# A nanobody against a Pseudomonas BamE domain protein

The binder covered a partly helical, partly looped surface of an outer membrane protein assembly factor BamE domain-containing protein from Pseudomonas. All structures and outcomes were computed, and none was confirmed by experiment.

Target sequence: MSRLSFLGAGVLGCVAACTNLSSTYRDEPLVAQVHKGMSIEQVRQIGGEPLRTSPRNVSPGSCDDYRLSGVQPYHVAFDADGRVAARGFINCEAFERADYQRLHPVREGGY

Starting nanobody (VHH): EVQLVESGGGVVQPGGSLRLSCVASRITVSNSAMAWYRQTPGNQRDWLATIIKDGSTYYADSVKGRFTVSRDNAKNTVYLQMNSLRPEDTALYYCRDNTSGYWGQGTLVTVSS

This is the structural model for those sequences.
Amino acid sequence: MSRLSFLGAGVLGCVAACTNLSSTYRDEPLVAQVHKGMSIEQVRQIGGEPLRTSPRNVSPGSCDDYRLSGVQPYHVAFDADGRVAARGFINCEAFERADYQRLHPVREGGY
Amino acid sequence: EVQLVESGGGVVQPGGSLRLSCVASRITVSNSAMAWYRQTPGNQRDWLATIIKDGSTYYADSVKGRFTVSRDNAKNTVYLQMNSLRPEDTALYYCRDNTSGYWGQGTLVTVSS
Repeated sequence: MSRLSFLGAGVLGCVAACTNLSSTYRDEPLVAQVHKGMSIEQVRQIGGEPLRTSPRNVSPGSCDDYRLSGVQPYHVAFDADGRVAARGFINCEAFERADYQRLHPVREGGY
Repeated sequence: EVQLVESGGGVVQPGGSLRLSCVASRITVSNSAMAWYRQTPGNQRDWLATIIKDGSTYYADSVKGRFTVSRDNAKNTVYLQMNSLRPEDTALYYCRDNTSGYWGQGTLVTVSS
């Protein structure tokens, strides 16, 4: 039996160690140096040009896609004023789905 | 290859000050975001301060108000002025070029009475 105590999580195959993405990418400028409230230009000066910029449709603003160390999806989302509102280890498309699901939760028992 | 050389580390008493230097070659410091990090034994590096192309500066909460990052473009050098030093500031201090991802070799700061 895996010693990872899954409290309802469906994390299969994580038997040796789960790598914390924040720890793995701790030195990356976008992870270490970007804070909520920074402008789009400040973020781009810190972490460089994004792979792409997408409009946000669930919440107003925009979302920049990055790839940390060439491999790890990472997003920086901006609010309507062009200030950092969110960031994390998923691409902008996945962030939009999560933002939609947060505001439109599925009913319990559906499916 | 980008080369960054830190210097200015040493032993100081609590409450003292030091200025660290990071001399860069094969990049121009004013064309990149330049950052300072530090590392204690057994731990990952922690970000301290960044100066970006337009000269704006950003600091980790743990050093805000005590540390100041600056640069001298004529000398292609980035500085970290450290004031009100505390024993927990004892660490190996690194300069980083955000654009290239290169690190210096580090300079040791020891704060002890």

Residues were numbered sequentially along each chain, with no antibody scheme. The binder's framework met target S23, R26, D27, A32, Q33 and H35. CDR2 reached target Q33, M38, Q42, Q45 and I46, while CDR3 touched target D27, P29, Q33 and I46. Each step made one or more swaps in the template, the best binder up to that point.

## Loop contacts from target P29 to I46

The first step assessed N98->K in CDR3, which was predicted to underperform the template by far. N98 had rested on target P29 and hydrogen-bonded to target Q33 and the I46 backbone. The variant had no reliable pose, perhaps because a long, charged lysine could not replace a compact amide that both donates and accepts hydrogen bonds.

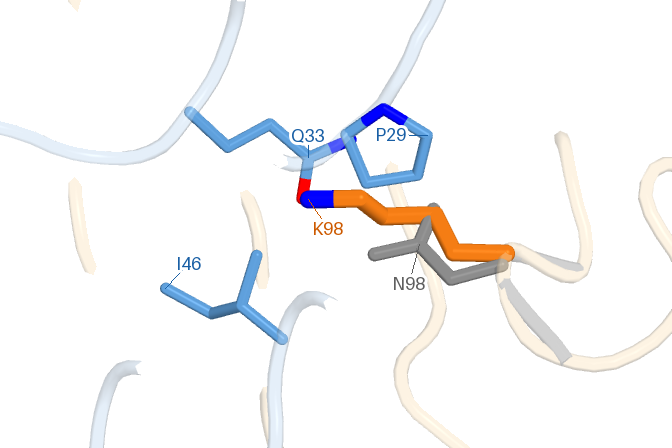
N98->K overlaid on the earlier pose, with the old side chain gray, the new one orange, and target P29, Q33 and I46 blue. Throughout, dashed lines are the polar contacts of just the one model drawn; only those that persist from model to model count as bonds in the text.

With D54->P in CDR2, predicted binding deteriorated sharply. D54 had hydrogen-bonded through its backbone to target Q45. Proline lacks a backbone NH and restricts loop shape, either of which could explain why no dependable complex emerged.

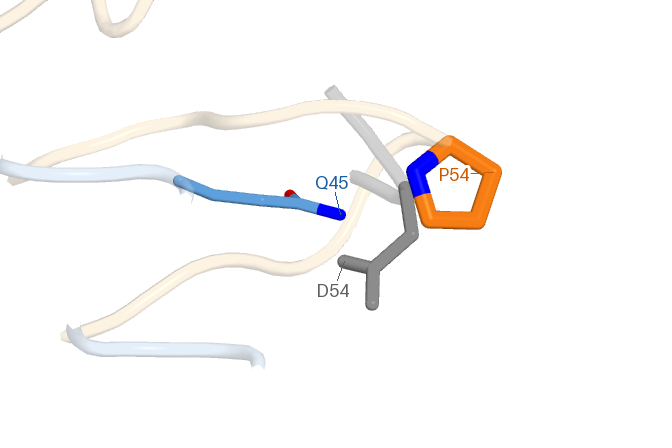
D54->P beside target Q45.

Modelled engagement by the I52->L + K53->I + N98->H variant waned greatly. In CDR2, I52 had lain against target Q42, Q45 and I46, and the K53 backbone had bonded to Q45. With N98's bonding partners also at stake, the uncertain pose could not be traced to one swap.

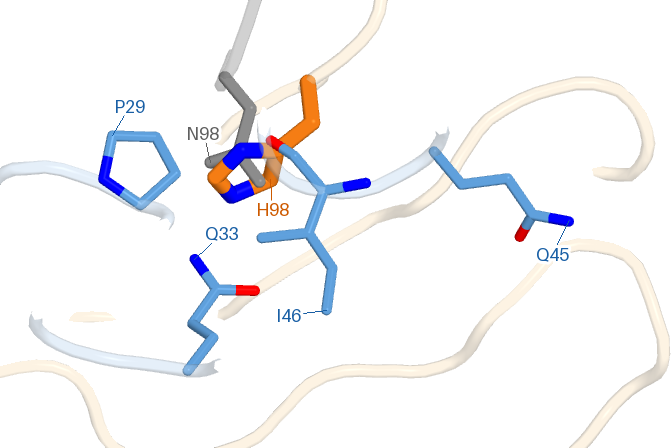
N98->H with target P29, Q33, Q45 and I46.

The next step, I52->Q, severely hurt predicted binding. The model could not place the variant with confidence, suggesting that a polar amide was a poor substitute for isoleucine against target I46 and the methylene groups of Q42 and Q45.

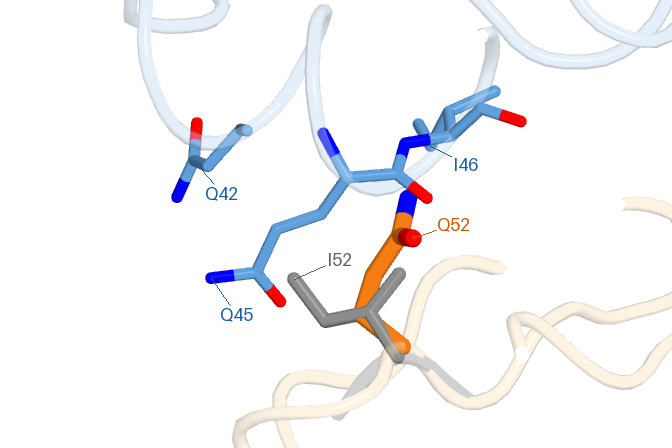
I52->Q overlaid on the earlier pose near target Q42, Q45 and I46.

Against the target, I52->N was predicted to perform far worse than the template. This shorter amide also left the pose unresolved, pointing to polarity more than length as the difficulty.

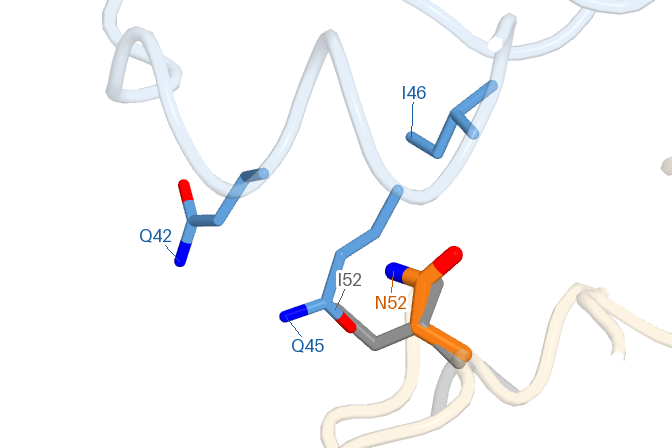
I52->N overlaid on the earlier pose near target Q42, Q45 and I46.

## Target Q33 and the neighbouring helix

With A35->Q in CDR1, binding was expected to decrease steeply. Binder A35 had only grazed target Q33, and the variant found no settled pose. Glutamine may have crowded a site that accommodated a methyl group.

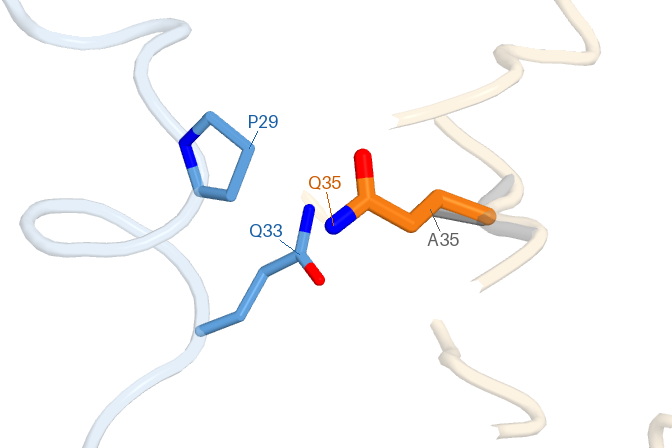
A35->Q overlaid on the earlier pose near target P29 and Q33.

When assessed, T50->K + K53->Y + D54->N fell far below the template in predicted binding. T50 had nestled against target Q33 and hydrogen-bonded to it, while the other two CDR2 residues held target Q45 through their backbones. No credible pose remained. A bulky lysine beside Q33 was a plausible but unisolated cause.

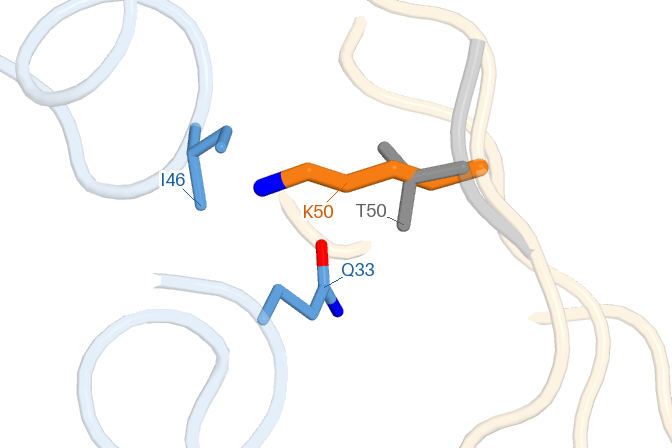
T50->K overlaid on the earlier pose near target Q33 and I46.

For D54->N + Y58->F + S100->H, computed binding deteriorated markedly and the pose became uncertain. Besides altering D54 next to target Q45, this step removed the hydroxyl of CDR2's Y58, which had touched target M38 and hydrogen-bonded to Q42. S100 in CDR3 had made no lasting contact. The individual effects could not be separated.

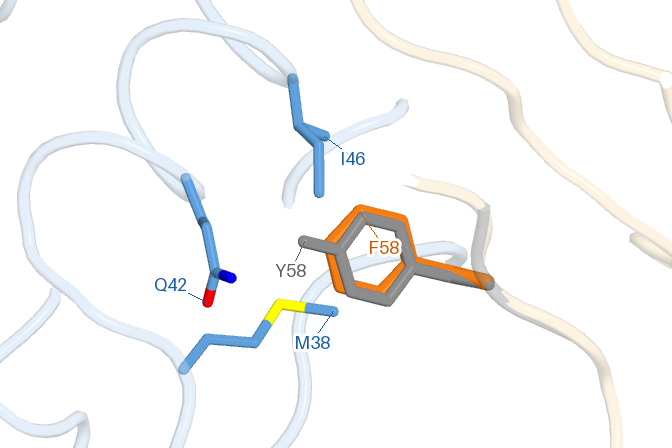
Y58->F overlaid on the earlier pose near target M38, Q42 and I46.

Predicted engagement by the I52->F variant intensified, and it became the template. The ring kept isoleucine's contacts with target Q42, Q45 and I46 and also reached M38, so a broader nonpolar face probably helped. Binder A33 gained contact with target Q45, binder N98 with target I46, and binder S56 formed a hydrogen bond to target Q42. In exchange, binder Y37 and R45 lost their hydrogen bonds involving the backbone at target D27 and R26, respectively, and T50 lost its packing against target Q33.

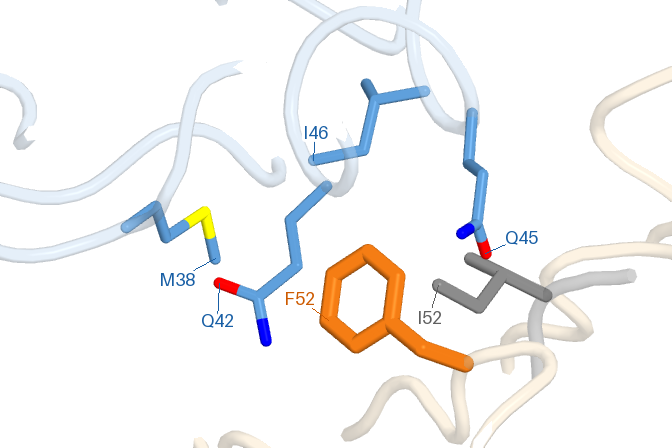
I52->F among target M38, Q42, Q45 and I46.

Next came A35->L, which badly hurt predicted binding. Alanine's light touch on target Q33 gave way to an unreliable pose. Since polar and nonpolar replacements had fared alike, size was the likelier constraint.

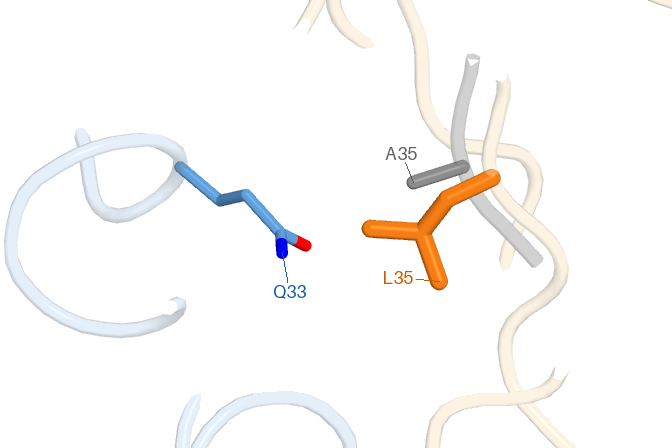
A35->L beside target Q33.

## The nonpolar patches at target M38 and P29

Against the target, Y58->F was predicted to perform on par with the template, which was retained. In this background Y58 contacted only target M38, and phenylalanine did the same. The hydroxyl appeared dispensable here.

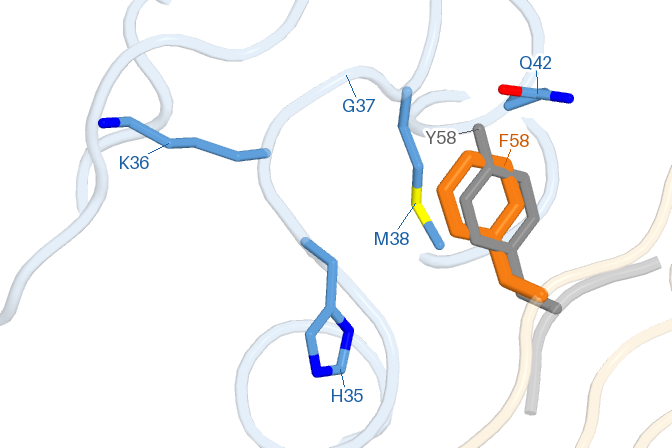
Y58->F with target H35, K36, G37, M38 and Q42.

With R96->Y in CDR3, binding was expected to increase, and the swap was carried forward. Both side chains lay against target P29, so the contacts alone did not explain the gain. An aromatic ring may have covered proline better than a flexible, charged arginine.

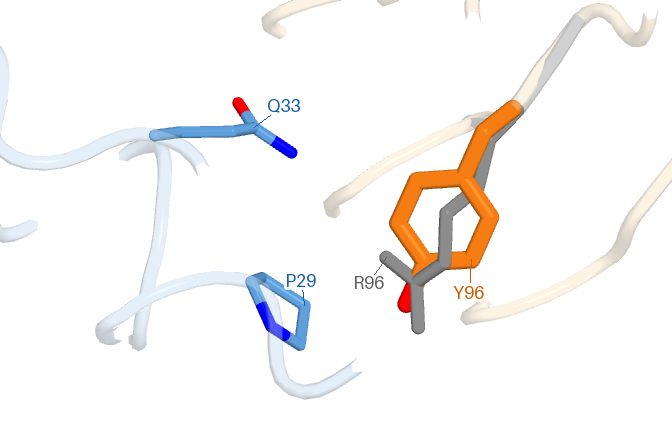
R96->Y with target P29 and Q33.

On assessment, A33->G + F52->I + Y58->F outperformed the template in predicted binding and replaced it. Glycine in CDR1 only brushed target Q45, which alanine had pressed against. I52 kept target Q42 and Q45 but gave up M38 and I46, while F58 touched Q42 as well as M38. In the framework, Y37 regained packing and a hydrogen bond at target D27, and Q44 bonded to target S23. The S56 bond to target Q42 disappeared, as did the packing of K53 on target Q45 and N98 on target I46. Smaller side chains may have let the binder settle toward its framework contacts, but no single swap could be credited.

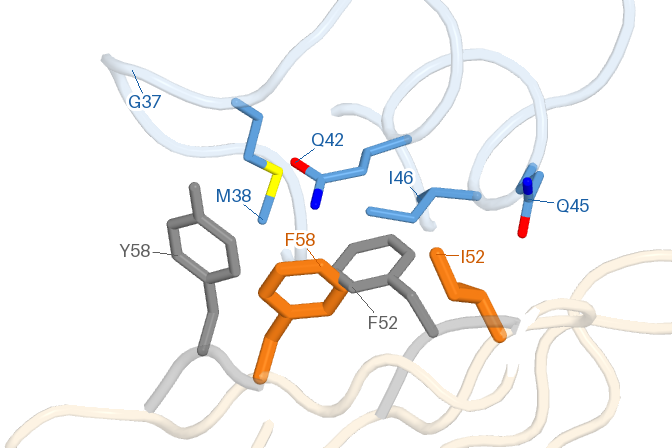
F52->I + Y58->F with target G37, M38, Q42, Q45 and I46.

## CDR1 and CDR2 against target Q33, Q42 and Q45

With I52->Q in this template, predicted binding deteriorated drastically. Isoleucine's fit against target Q42 and Q45 gave way to an uncertain pose, again suggesting a need for nonpolar character.

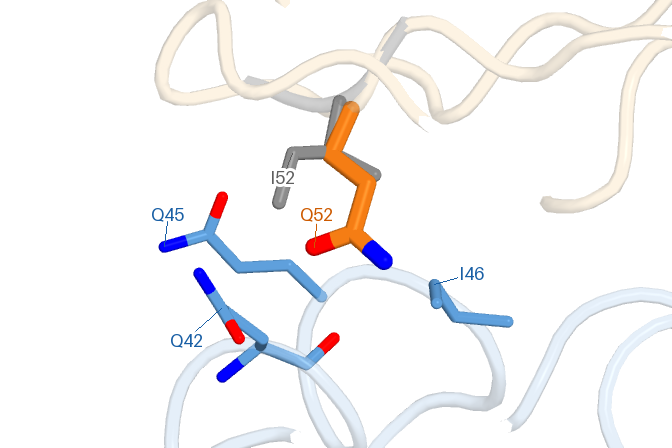
I52->Q overlaid on the preceding pose near target Q42, Q45 and I46.

Computed engagement by the G33->E + D54->S + F58->Y variant waned steeply, leaving no trustworthy pose. Binder G33 had skimmed target Q45, D54 had held that residue through packing and backbone and side-chain hydrogen bonds, and F58 had covered target M38 and Q42. Crowding by glutamate or loss of the aspartate could have contributed, though neither was tested alone.

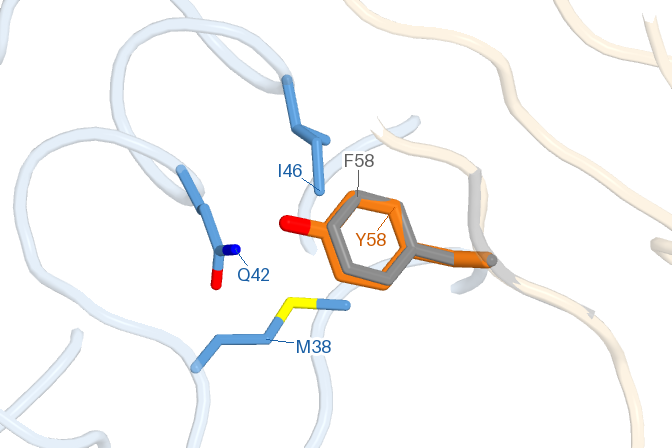
F58->Y overlaid on the earlier pose near target M38, Q42 and I46.

The following step, S32->N + F58->Y + Y96->R, greatly hurt predicted binding, and the complex was poorly defined. Binder S32 in CDR1 had no consistent target contact. The other swaps restored starting residues opposite target M38, Q42 and P29. Reversing the favorable swap at 96 probably cost something, but the contacts did not account for so large a drop.

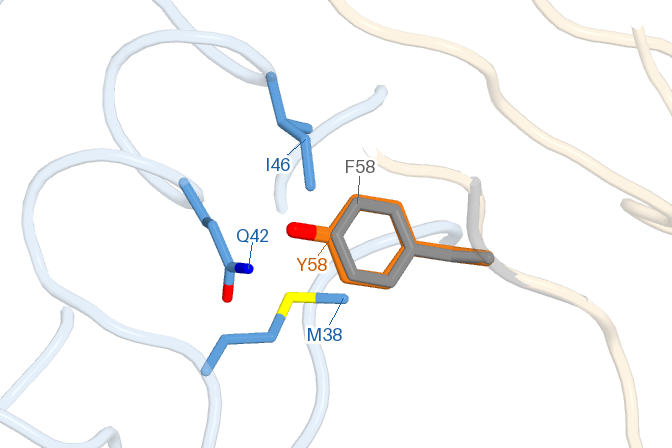
F58->Y overlaid on the earlier pose beside target M38, Q42 and I46.

Against the target, T50->N was predicted to perform far worse than the template. Asparagine preserved both the packing and the hydrogen bond with target Q33, yet binder Q44 lost a bond to target S23 and N98 lost its bond to the target I46 backbone. The different side-chain shape may have shifted the binder slightly.

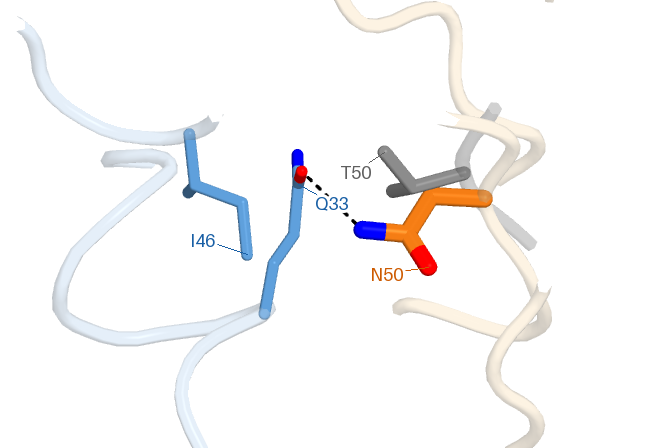
T50->N with target Q33 and I46.

## Requirements of the target surface

The best design carried A33->G + Y58->F + R96->Y relative to the start. Its modelled interface was confident, and its predicted binding was far better than the starting binder's.

Final sequence: EVQLVESGGGVVQPGGSLRLSCVASRITVSNSGMAWYRQTPGNQRDWLATIIKDGSTFYADSVKGRFTVSRDNAKNTVYLQMNSLRPEDTALYYCYDNTSGYWGQGTLVTVSS

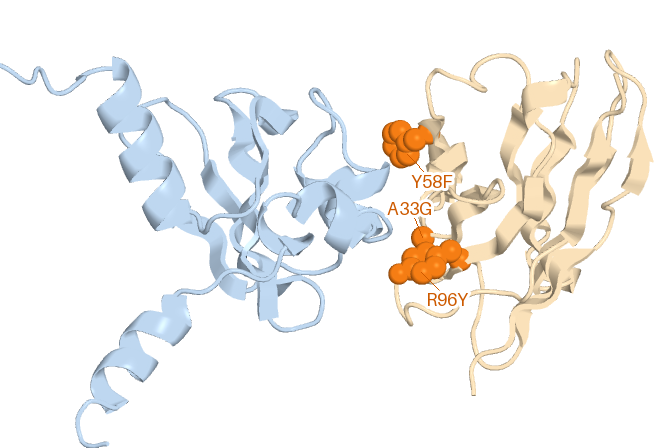
The final complex, with the target pale blue, the binder pale orange and side chains differing from the start as orange spheres.

The predictions favored a framework anchor, never itself varied, with binder R45 and D46 forming salt bridges to target D27 and R26, Q44 bonding to target S23, and Y37, W47 and W103 supplying aromatic packing. Around target Q33, they favored compact hydrogen-bonding residues, specifically T50 and N98, with a small alanine at binder position 35. Target P29 suited tyrosine at 96. The M38, Q42 and Q45 patch suited isoleucine or phenylalanine at 52 and an aromatic ring at 58, with D54 bonding to target Q45 and glycine or alanine at binder position 33.

The predictions argued against polar amides at 52, added bulk at 35, proline at 54, lysine at 98 and asparagine at 50.